# Substitutions in a minibinder against phospholipase A2

The target was phospholipase A2 from the PACMAD clade.

Target sequence: MDAFVFPQGSQGCSRKCESSFCAVPPLLRYGKYCGILYSGCPGEKPCDALDACCMVHDHCVDTHNNDYLNTRCNENLLSCLDSVSPAGPTFPGNECDVGQTTSVIRGVIETAVLAGKILHKRDDGQ

Starting binder sequence: NHYTWHKILYTIVYIVYHRRRALPKGSENGRDIERLARKADSLLRRLFGYESVDEFYEKEMLQ

Structure prediction before any mutation:
């Protein structure tokens, strides 16, 4: 399944803080930067601390040849997620539980770190 | 250029499904794949309600 849908705008990127899909698999979308097939427009201010973590991760992947299994990018995201306060400030109208959303993202990224380590183990750089 | 999460999930499922069947059960790589499979099973259940990687792959990726 390869459906490709941007939420708004003629630029194919997000300028809106999304909170409608935080518990609806498989299309998790949060803020401007967190989600599958989803990212904020360049220069957009992240919606809160969790969204800021996703923004940094998106940039890291972009600058590492879109290697979404890059261990450094993913471990940096895990560290960023650990600093997100579940009761911290967020954007107006946010329908998501920040703690639960962070936990879902953490689970995905922890799995990705393990996958990346296994895949790069077969990198026979001899 | 922003397909990160989708690509992560499908790549993990692909790796687990195929490598699990190709690797000796007692090998170090086989044990790593089984660990990844358990984490992926839990994740797929939480996000999609599937019981396992195998179920997800066979229903969604083999068509």
């Amino acid at each position: 399944m390869d459906a490709f849908v941007f939420p708004q705008g003629s630029q194919g990127c997000s300028r809106k803080c999304e909170s409608s899909f935080c518990a609806v698999p498989p299309l998790l979308r949060y803020g401007k930067y967190c989600g599958i097939l989803y990212s904020g427009c360049p220069g957009e201010k992240p919606c809160d601390a969790l969204d800021a973590c996703c923004m940094v991760h998106d940039h890291c992947v972009d600058t590492h040849n879109n290697d979404y299994l890059n261990t450094r990018c993913n471990e940096n995201l895990l560290s960023c997620l650990d600093s997100v306060s579940p009761a911290g400030p967020t954007f107006p109208g946010n329908e998501c539980d920040v703690g639960q959303t962070t936990s879902v993202i953490r689970g995905v990224i922890e799995t990705a770190v393990l996958a990346g380590k296994i895949l790069h183990k077969r990198d026979d750089g001899q | 250029n922003h397909y990160t999460w989708h690509k992560i999930l499908y790549t993990i499922v692909y790796i687990v499904y195929h490598r699990r069947r190709a690797l000796p059960k007692g090998s170090e790589n086989g044990r790593d794949i089984e660990r990844l499979a358990r984490k992926a099973d839990s994740l797929l259940r939480r996000l999609f309600g599937y019981e396992s990687v195998d179920e997800f792959y066979e229903k969604e990726m083999l068509q």

All structures and changes in binding described here were computed, and none was confirmed by measurement.

## The N-terminal loop and the two contacting helices

H2Y appeared to have no real effect on predicted binding. In the binder's N-terminal loop, H2 only grazed target L37, whereas the larger tyrosine rested against it. A closer contact at this spot seemed to be worth little, and the starting design remained the parent sequence.

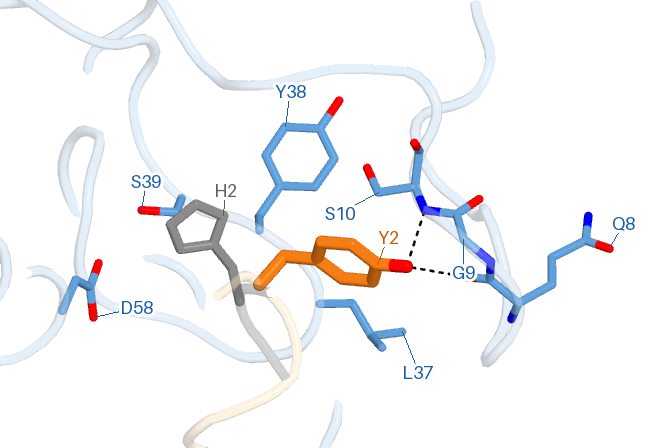
H2Y near target L37 and Y38, with the old side chain in gray, the new one in orange and target residues in blue. Only one of the repeated predictions is pictured each time, with dashes for its possible hydrogen bonds; the text goes by what most predictions agree on, which may be fewer bonds.

With L43K, the modelled complex seemed more loosely bound. L43, in binder helix 2, had lain against target V108. The variant could not be placed reliably, so its contacts are unknown, but burying a charged amine beside a nonpolar valine would probably be costly. The parent sequence kept its leucine.

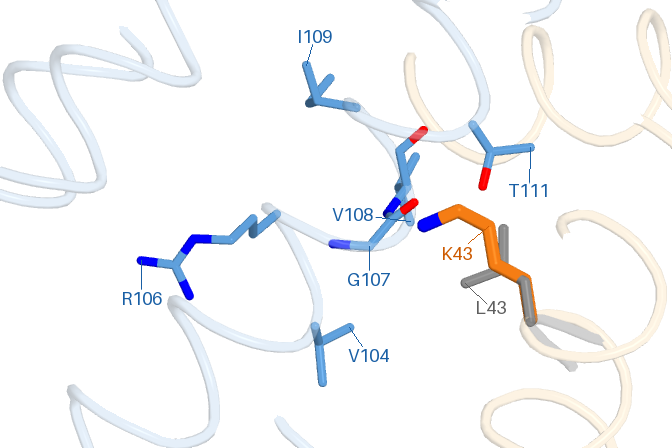
L43K, laid onto the parent's pose, near target V104, G107 and V108.

Predicted affinity for E28W+F48Y was essentially unaltered. Binder E28 in helix 2 had no stable partner, and tryptophan there reached target I118. Further along that helix, F48 had touched target P25 and P26, while tyrosine kept only P25, and the binder shifted on the target. A gain may have offset a loss, or both substitutions may have been neutral. Neither was kept.

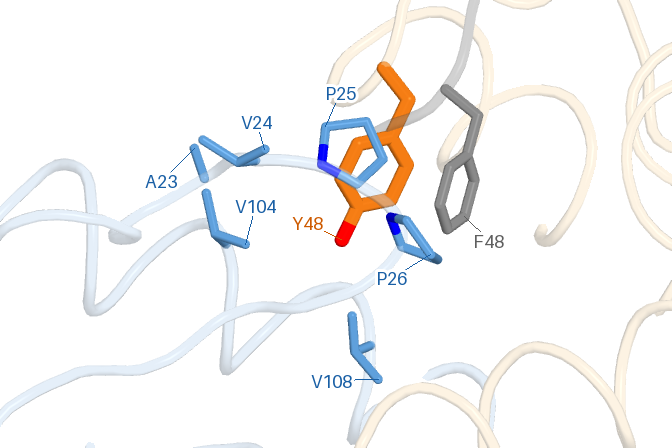
F48Y near target P25, P26, V104 and V108.

When the binder carried H2F, its computed affinity held steady. Phenylalanine exchanged the histidine's faint touch on target L37 for contact with target P26 and L27, while binder W5 lost contact with target I36. As with tyrosine, a larger ring in this loop brought no net benefit, and it was set aside.

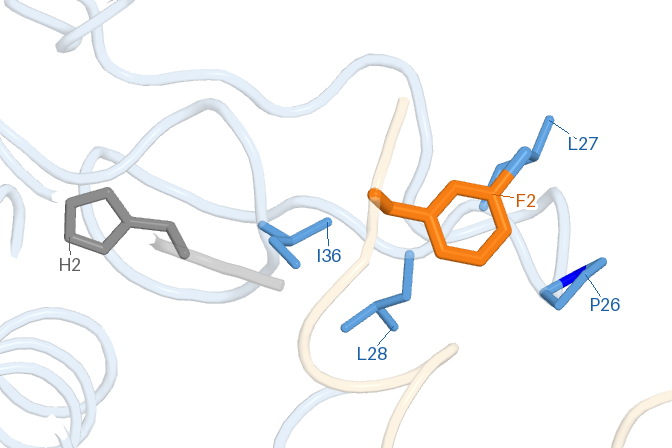
H2F near target P26, L27 and I36, with the parent binder laid onto the new pose.

I12L appeared to impair predicted binding and was dropped. I12, in binder helix 1, had fitted against target T111 and A115, and the variant gave no trustworthy placement. Leucine has the same size as isoleucine but branches one carbon further from the backbone, which suggests that shape mattered here as well as hydrophobicity.

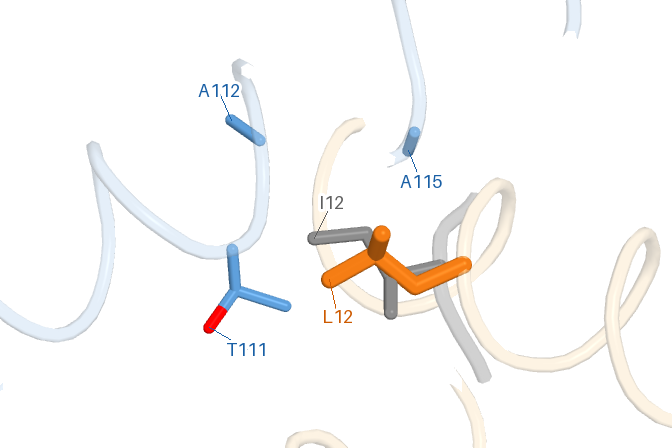
I12L near target T111, A112 and A115.

With R35S, the modelled complex seemed about as tightly bound as before. The long arginine in binder helix 2 had leaned on target L114, which serine could hardly reach. That contact apparently contributed little, and the parent sequence stayed as it was.

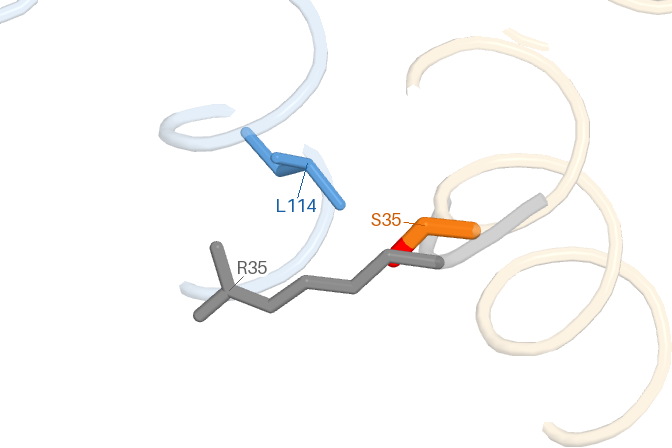
R35S beside target L114.

## Along the target helix around V108

Predicted affinity for W5I was greatly improved. In binder helix 1, W5 had touched target G35, I36 and V108. Isoleucine kept V108 and met target L28, I105 and I109, a wholly aliphatic group. The binder also shifted, bringing its K39 against target T111 and its L47 and F48 against target V104.

The bulky indole may have prevented a close fit that the compact, branched isoleucine allowed. This would explain how a substitution in helix 1 could add contacts along helix 2. The variant became the parent sequence.

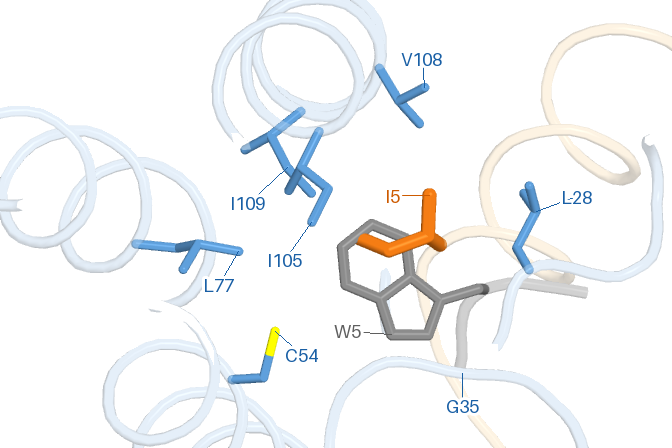
W5I among target L28, I105, V108 and I109.

When the binder also carried L47Y, its computed affinity rose, and the substitution was carried forward. Both leucine and tyrosine at this helix 2 position lay against target V104, so the contacts alone did not explain the gain. A broad ring with a polar tip may have better suited a surface where target V104 adjoins the polar S103.

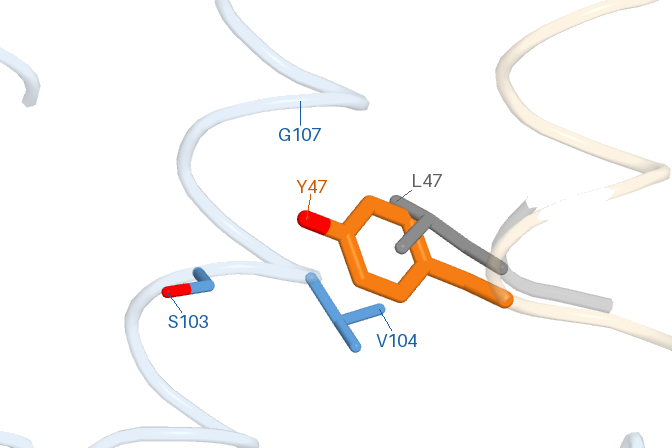
L47Y near target S103, V104 and G107.

A22K+L43V appeared to improve predicted binding. Position 22 in binder helix 1 made no lasting target contact as either alanine or lysine. Binder L43 had by now been touching target G107 and V108, and the shorter valine touched only G107. Elsewhere, binder H6 gained contact with target P26 and binder K39 formed a salt bridge with target E110, while binder Y3 and T4 parted from target L37 and H57, respectively.

Glycine leaves a flat patch on a helix, and a small nonpolar residue opposite it may have let the binder settle more favorably. Neither substitution was tested alone, however, so the credit belongs to the pair. Both entered the parent sequence.

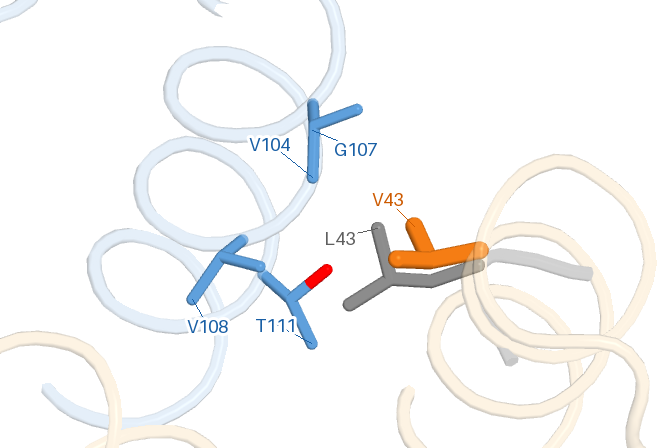
L43V near target G107, V108 and T111.

## The Y68 loop and the edges of the interface

With T11M+F48I, the modelled complex seemed more loosely bound. T11, in binder helix 1, had both touched target Y68 and hydrogen-bonded to it. Methionine reached target Y68 and L69 but made no such bond. Meanwhile, isoleucine at binder position 48 lost the ring's contacts with target V104 and V108. Either loss could have been responsible, and the pair was discarded.

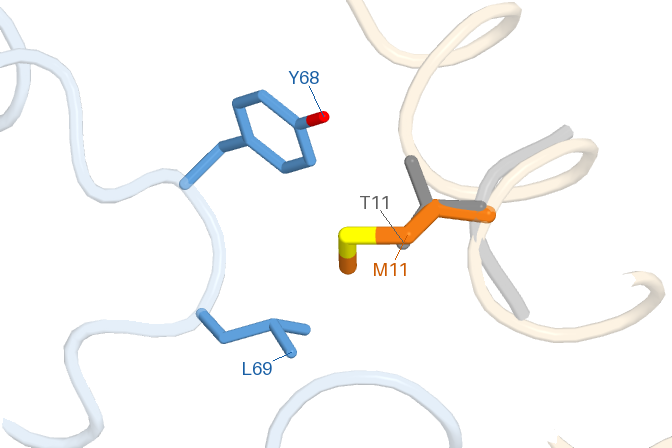
T11M beside target Y68 and L69.

Predicted affinity for R19Y was compromised. R19, in binder helix 1, had only brushed target L119, and tyrosine found no steady partner. So small a change in contact did not explain the result. The parent sequence retained arginine.

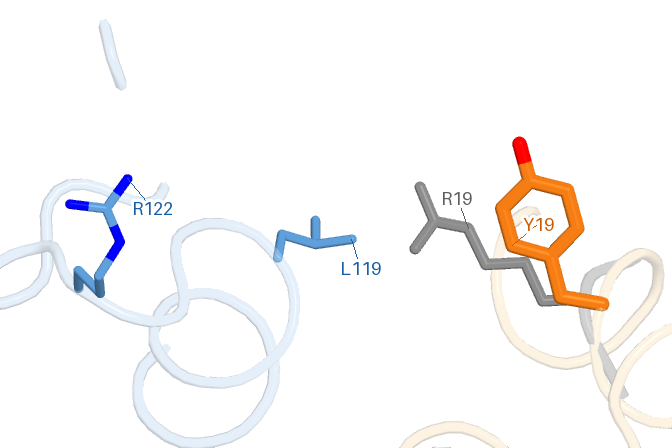
R19Y near target L119 and R122.

When the binder carried N1T+R19V, its computed affinity fell. Threonine at the previously unengaged N-terminus skimmed target D62 and N66, and valine lost the arginine's faint contact with target L119. Both variants lacking binder R19 thus fared worse, hinting at a role for its charge or its tendency to favor helices, although N1T could also have contributed here. Neither substitution was kept.

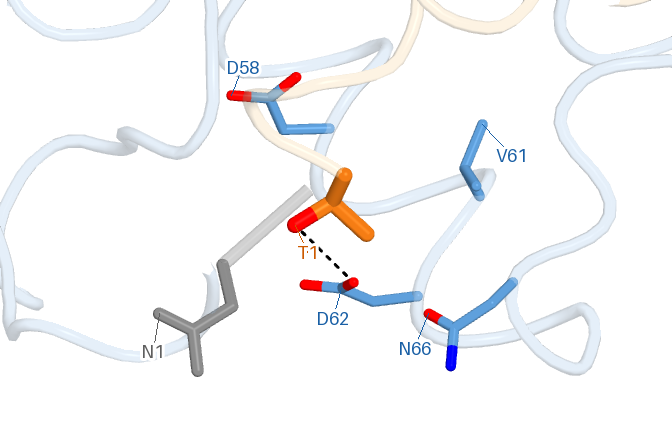
N1T near target D62 and N66, with the parent binder laid onto the new pose.

I8M appeared to leave predicted binding about the same. I8, in binder helix 1, sat among target Y68, V108 and A112. Methionine preserved those contacts and extended to target I109. The cost of ordering a more flexible side chain may have cancelled the value of that reach, and isoleucine stayed.

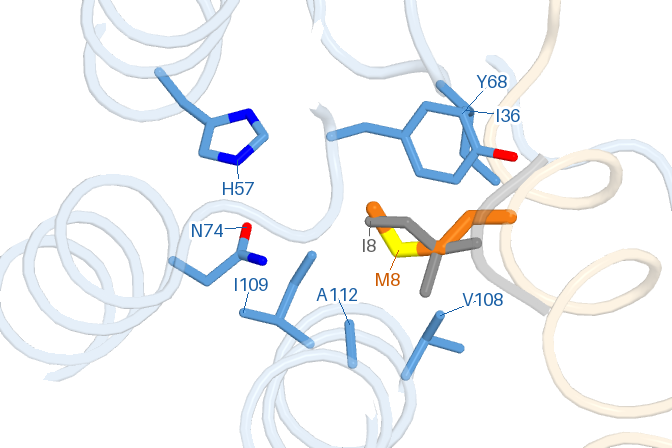
I8M among target Y68, V108, I109 and A112.

With T11W, the modelled complex seemed less tightly bound. Tryptophan reached target L69 and L119 but gave up both the hydrogen bond and the close contact with target Y68. Methionine had lost the same bond, so a small hydroxyl-bearing residue probably suited binder position 11 better than added nonpolar bulk. Threonine was retained.

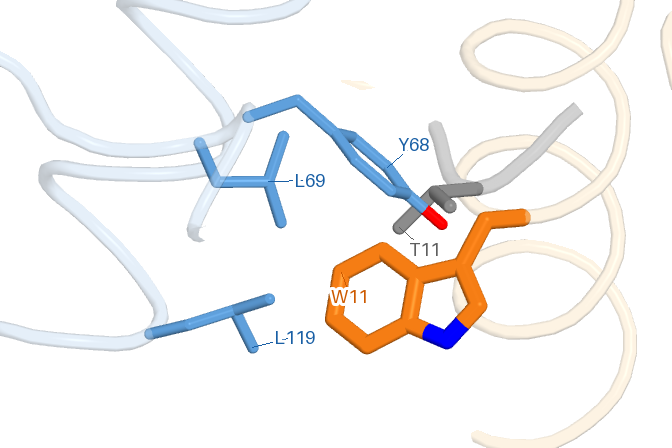
T11W near target Y68, L69 and L119.

## The end of helix 2 and the N-terminal region

Predicted affinity for Y47F was reduced. Both rings lay against target S103 and V104, so the contacts did not account for the difference. The substitution removed only the hydroxyl, which suggests that this group helped, perhaps by suiting a partly exposed site, though no hydrogen bond to the target was identified. Binder Y47 stayed.

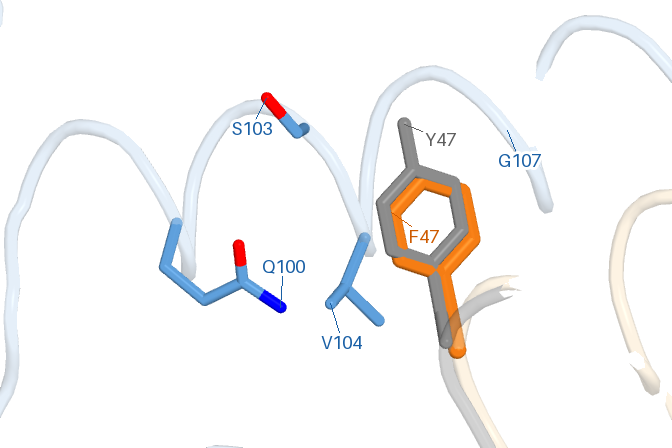
Y47F near target Q100, S103 and V104.

When the binder carried N1I, its computed affinity dropped. The terminal asparagine had no persistent contact, and isoleucine came only marginally within reach of target P7 and L37. These contacts offered no clear reason for the decline, and the substitution was not adopted.

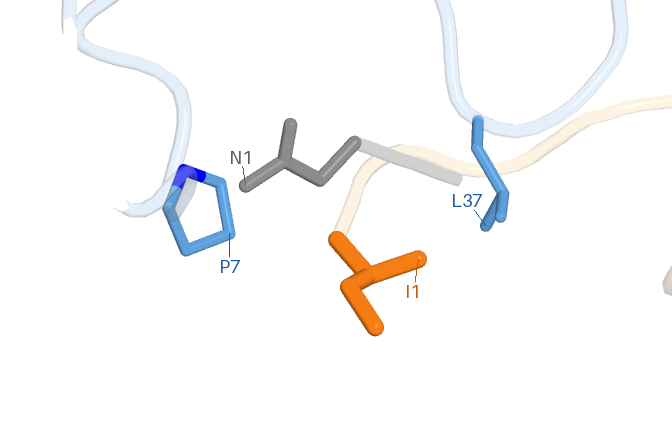
N1I near target P7 and L37.

L23I+F48S appeared to impair predicted binding severely. Position 23, in a binder loop, had no regular contact with the target before or after. Serine at binder position 48 touched target P25 in place of V104 and V108, and binder H6 lost target P26. Removing a large ring from a nonpolar patch is the likelier cause, but an effect of L23I on the loop cannot be excluded. The parent sequence was unchanged.

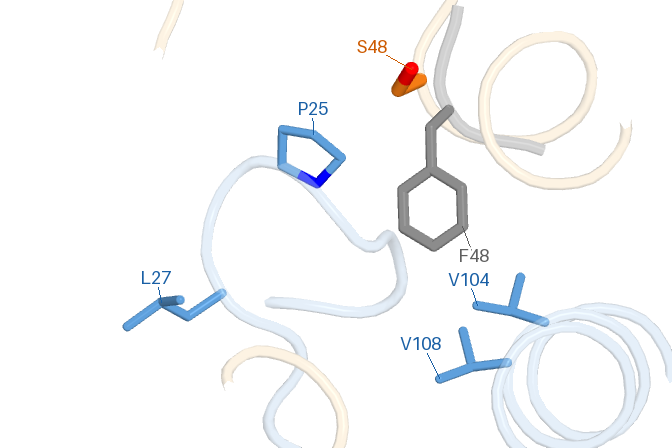
F48S near target P25, V104 and V108.

With I8Y+Y47V, the modelled complex seemed far more loosely bound. Binder I8 had nestled among target Y68, V108 and A112, and binder Y47 had covered target S103 and V104. No dependable arrangement emerged for the variant. A rigid tyrosine may have crowded a space that accepted flexible methionine, while valine removed the ring and hydroxyl favored at position 47. Their effects could not be separated, and both were rejected.

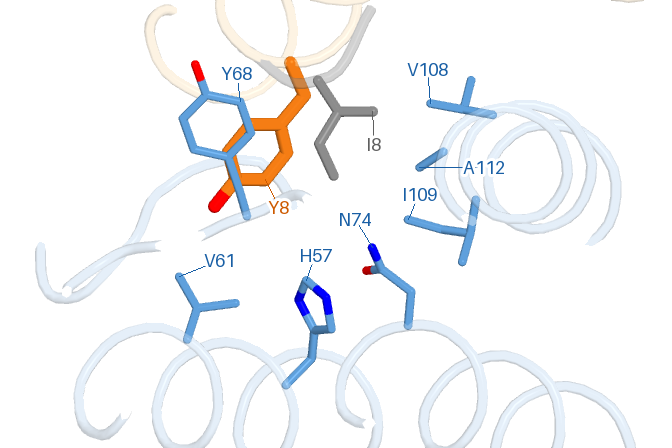
I8Y, laid onto the parent's pose, near target Y68, V108 and A112.

## The interface as a whole

The best design overall carried W5I+A22K+L43V+L47Y. It was predicted to bind far better than the starting sequence, and its interface was modelled with confidence.

Final binder sequence: NHYTIHKILYTIVYIVYHRRRKLPKGSENGRDIERLARKADSVLRRYFGYESVDEFYEKEMLQ

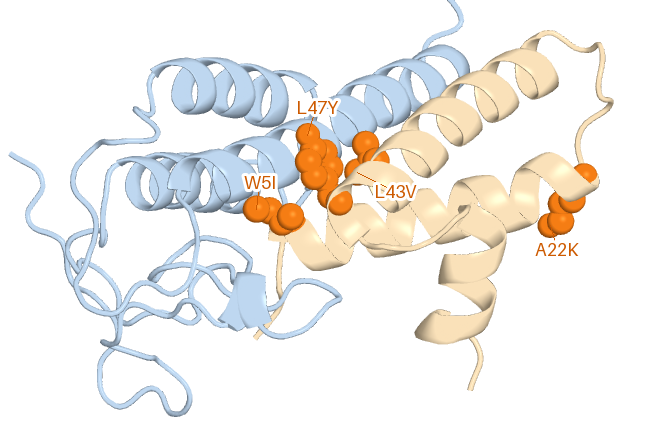
The final complex, with the target in pale blue, the binder in pale orange and the side chains that differ from the start as orange spheres.

The predictions favored a binder that laid two helices against the largely nonpolar target helix running through V104, V108, A112 and A115. On binder helix 1, they favored aliphatic side chains of fitting shape: I5 against target I105 and V108, isoleucine or methionine at position 8 between target Y68 and A112, and I12 against target T111 and A112. Binder T11 added a hydrogen bond to target Y68.

On binder helix 2, they favored tyrosine at position 47 over target S103 and V104. Paired substitutions also pointed, less directly, to an aromatic ring at binder position 48 and a small nonpolar residue at 43, opposite target G107. Salt bridges joined binder K39 to target E110 and binder E28 and D32 to target K121, though their value was not tested separately.

The predictions argued against bulk at binder positions 5 and 11, leucine at 12, lysine at 43 and loss of the hydroxyl at 47. They also disfavored the replacements tried at binder N1 and R19, despite how little those residues touched the target. Larger rings at position 2 added contact without benefit, so the computed preference was for a close fit along the target helix over extra reach at its margins.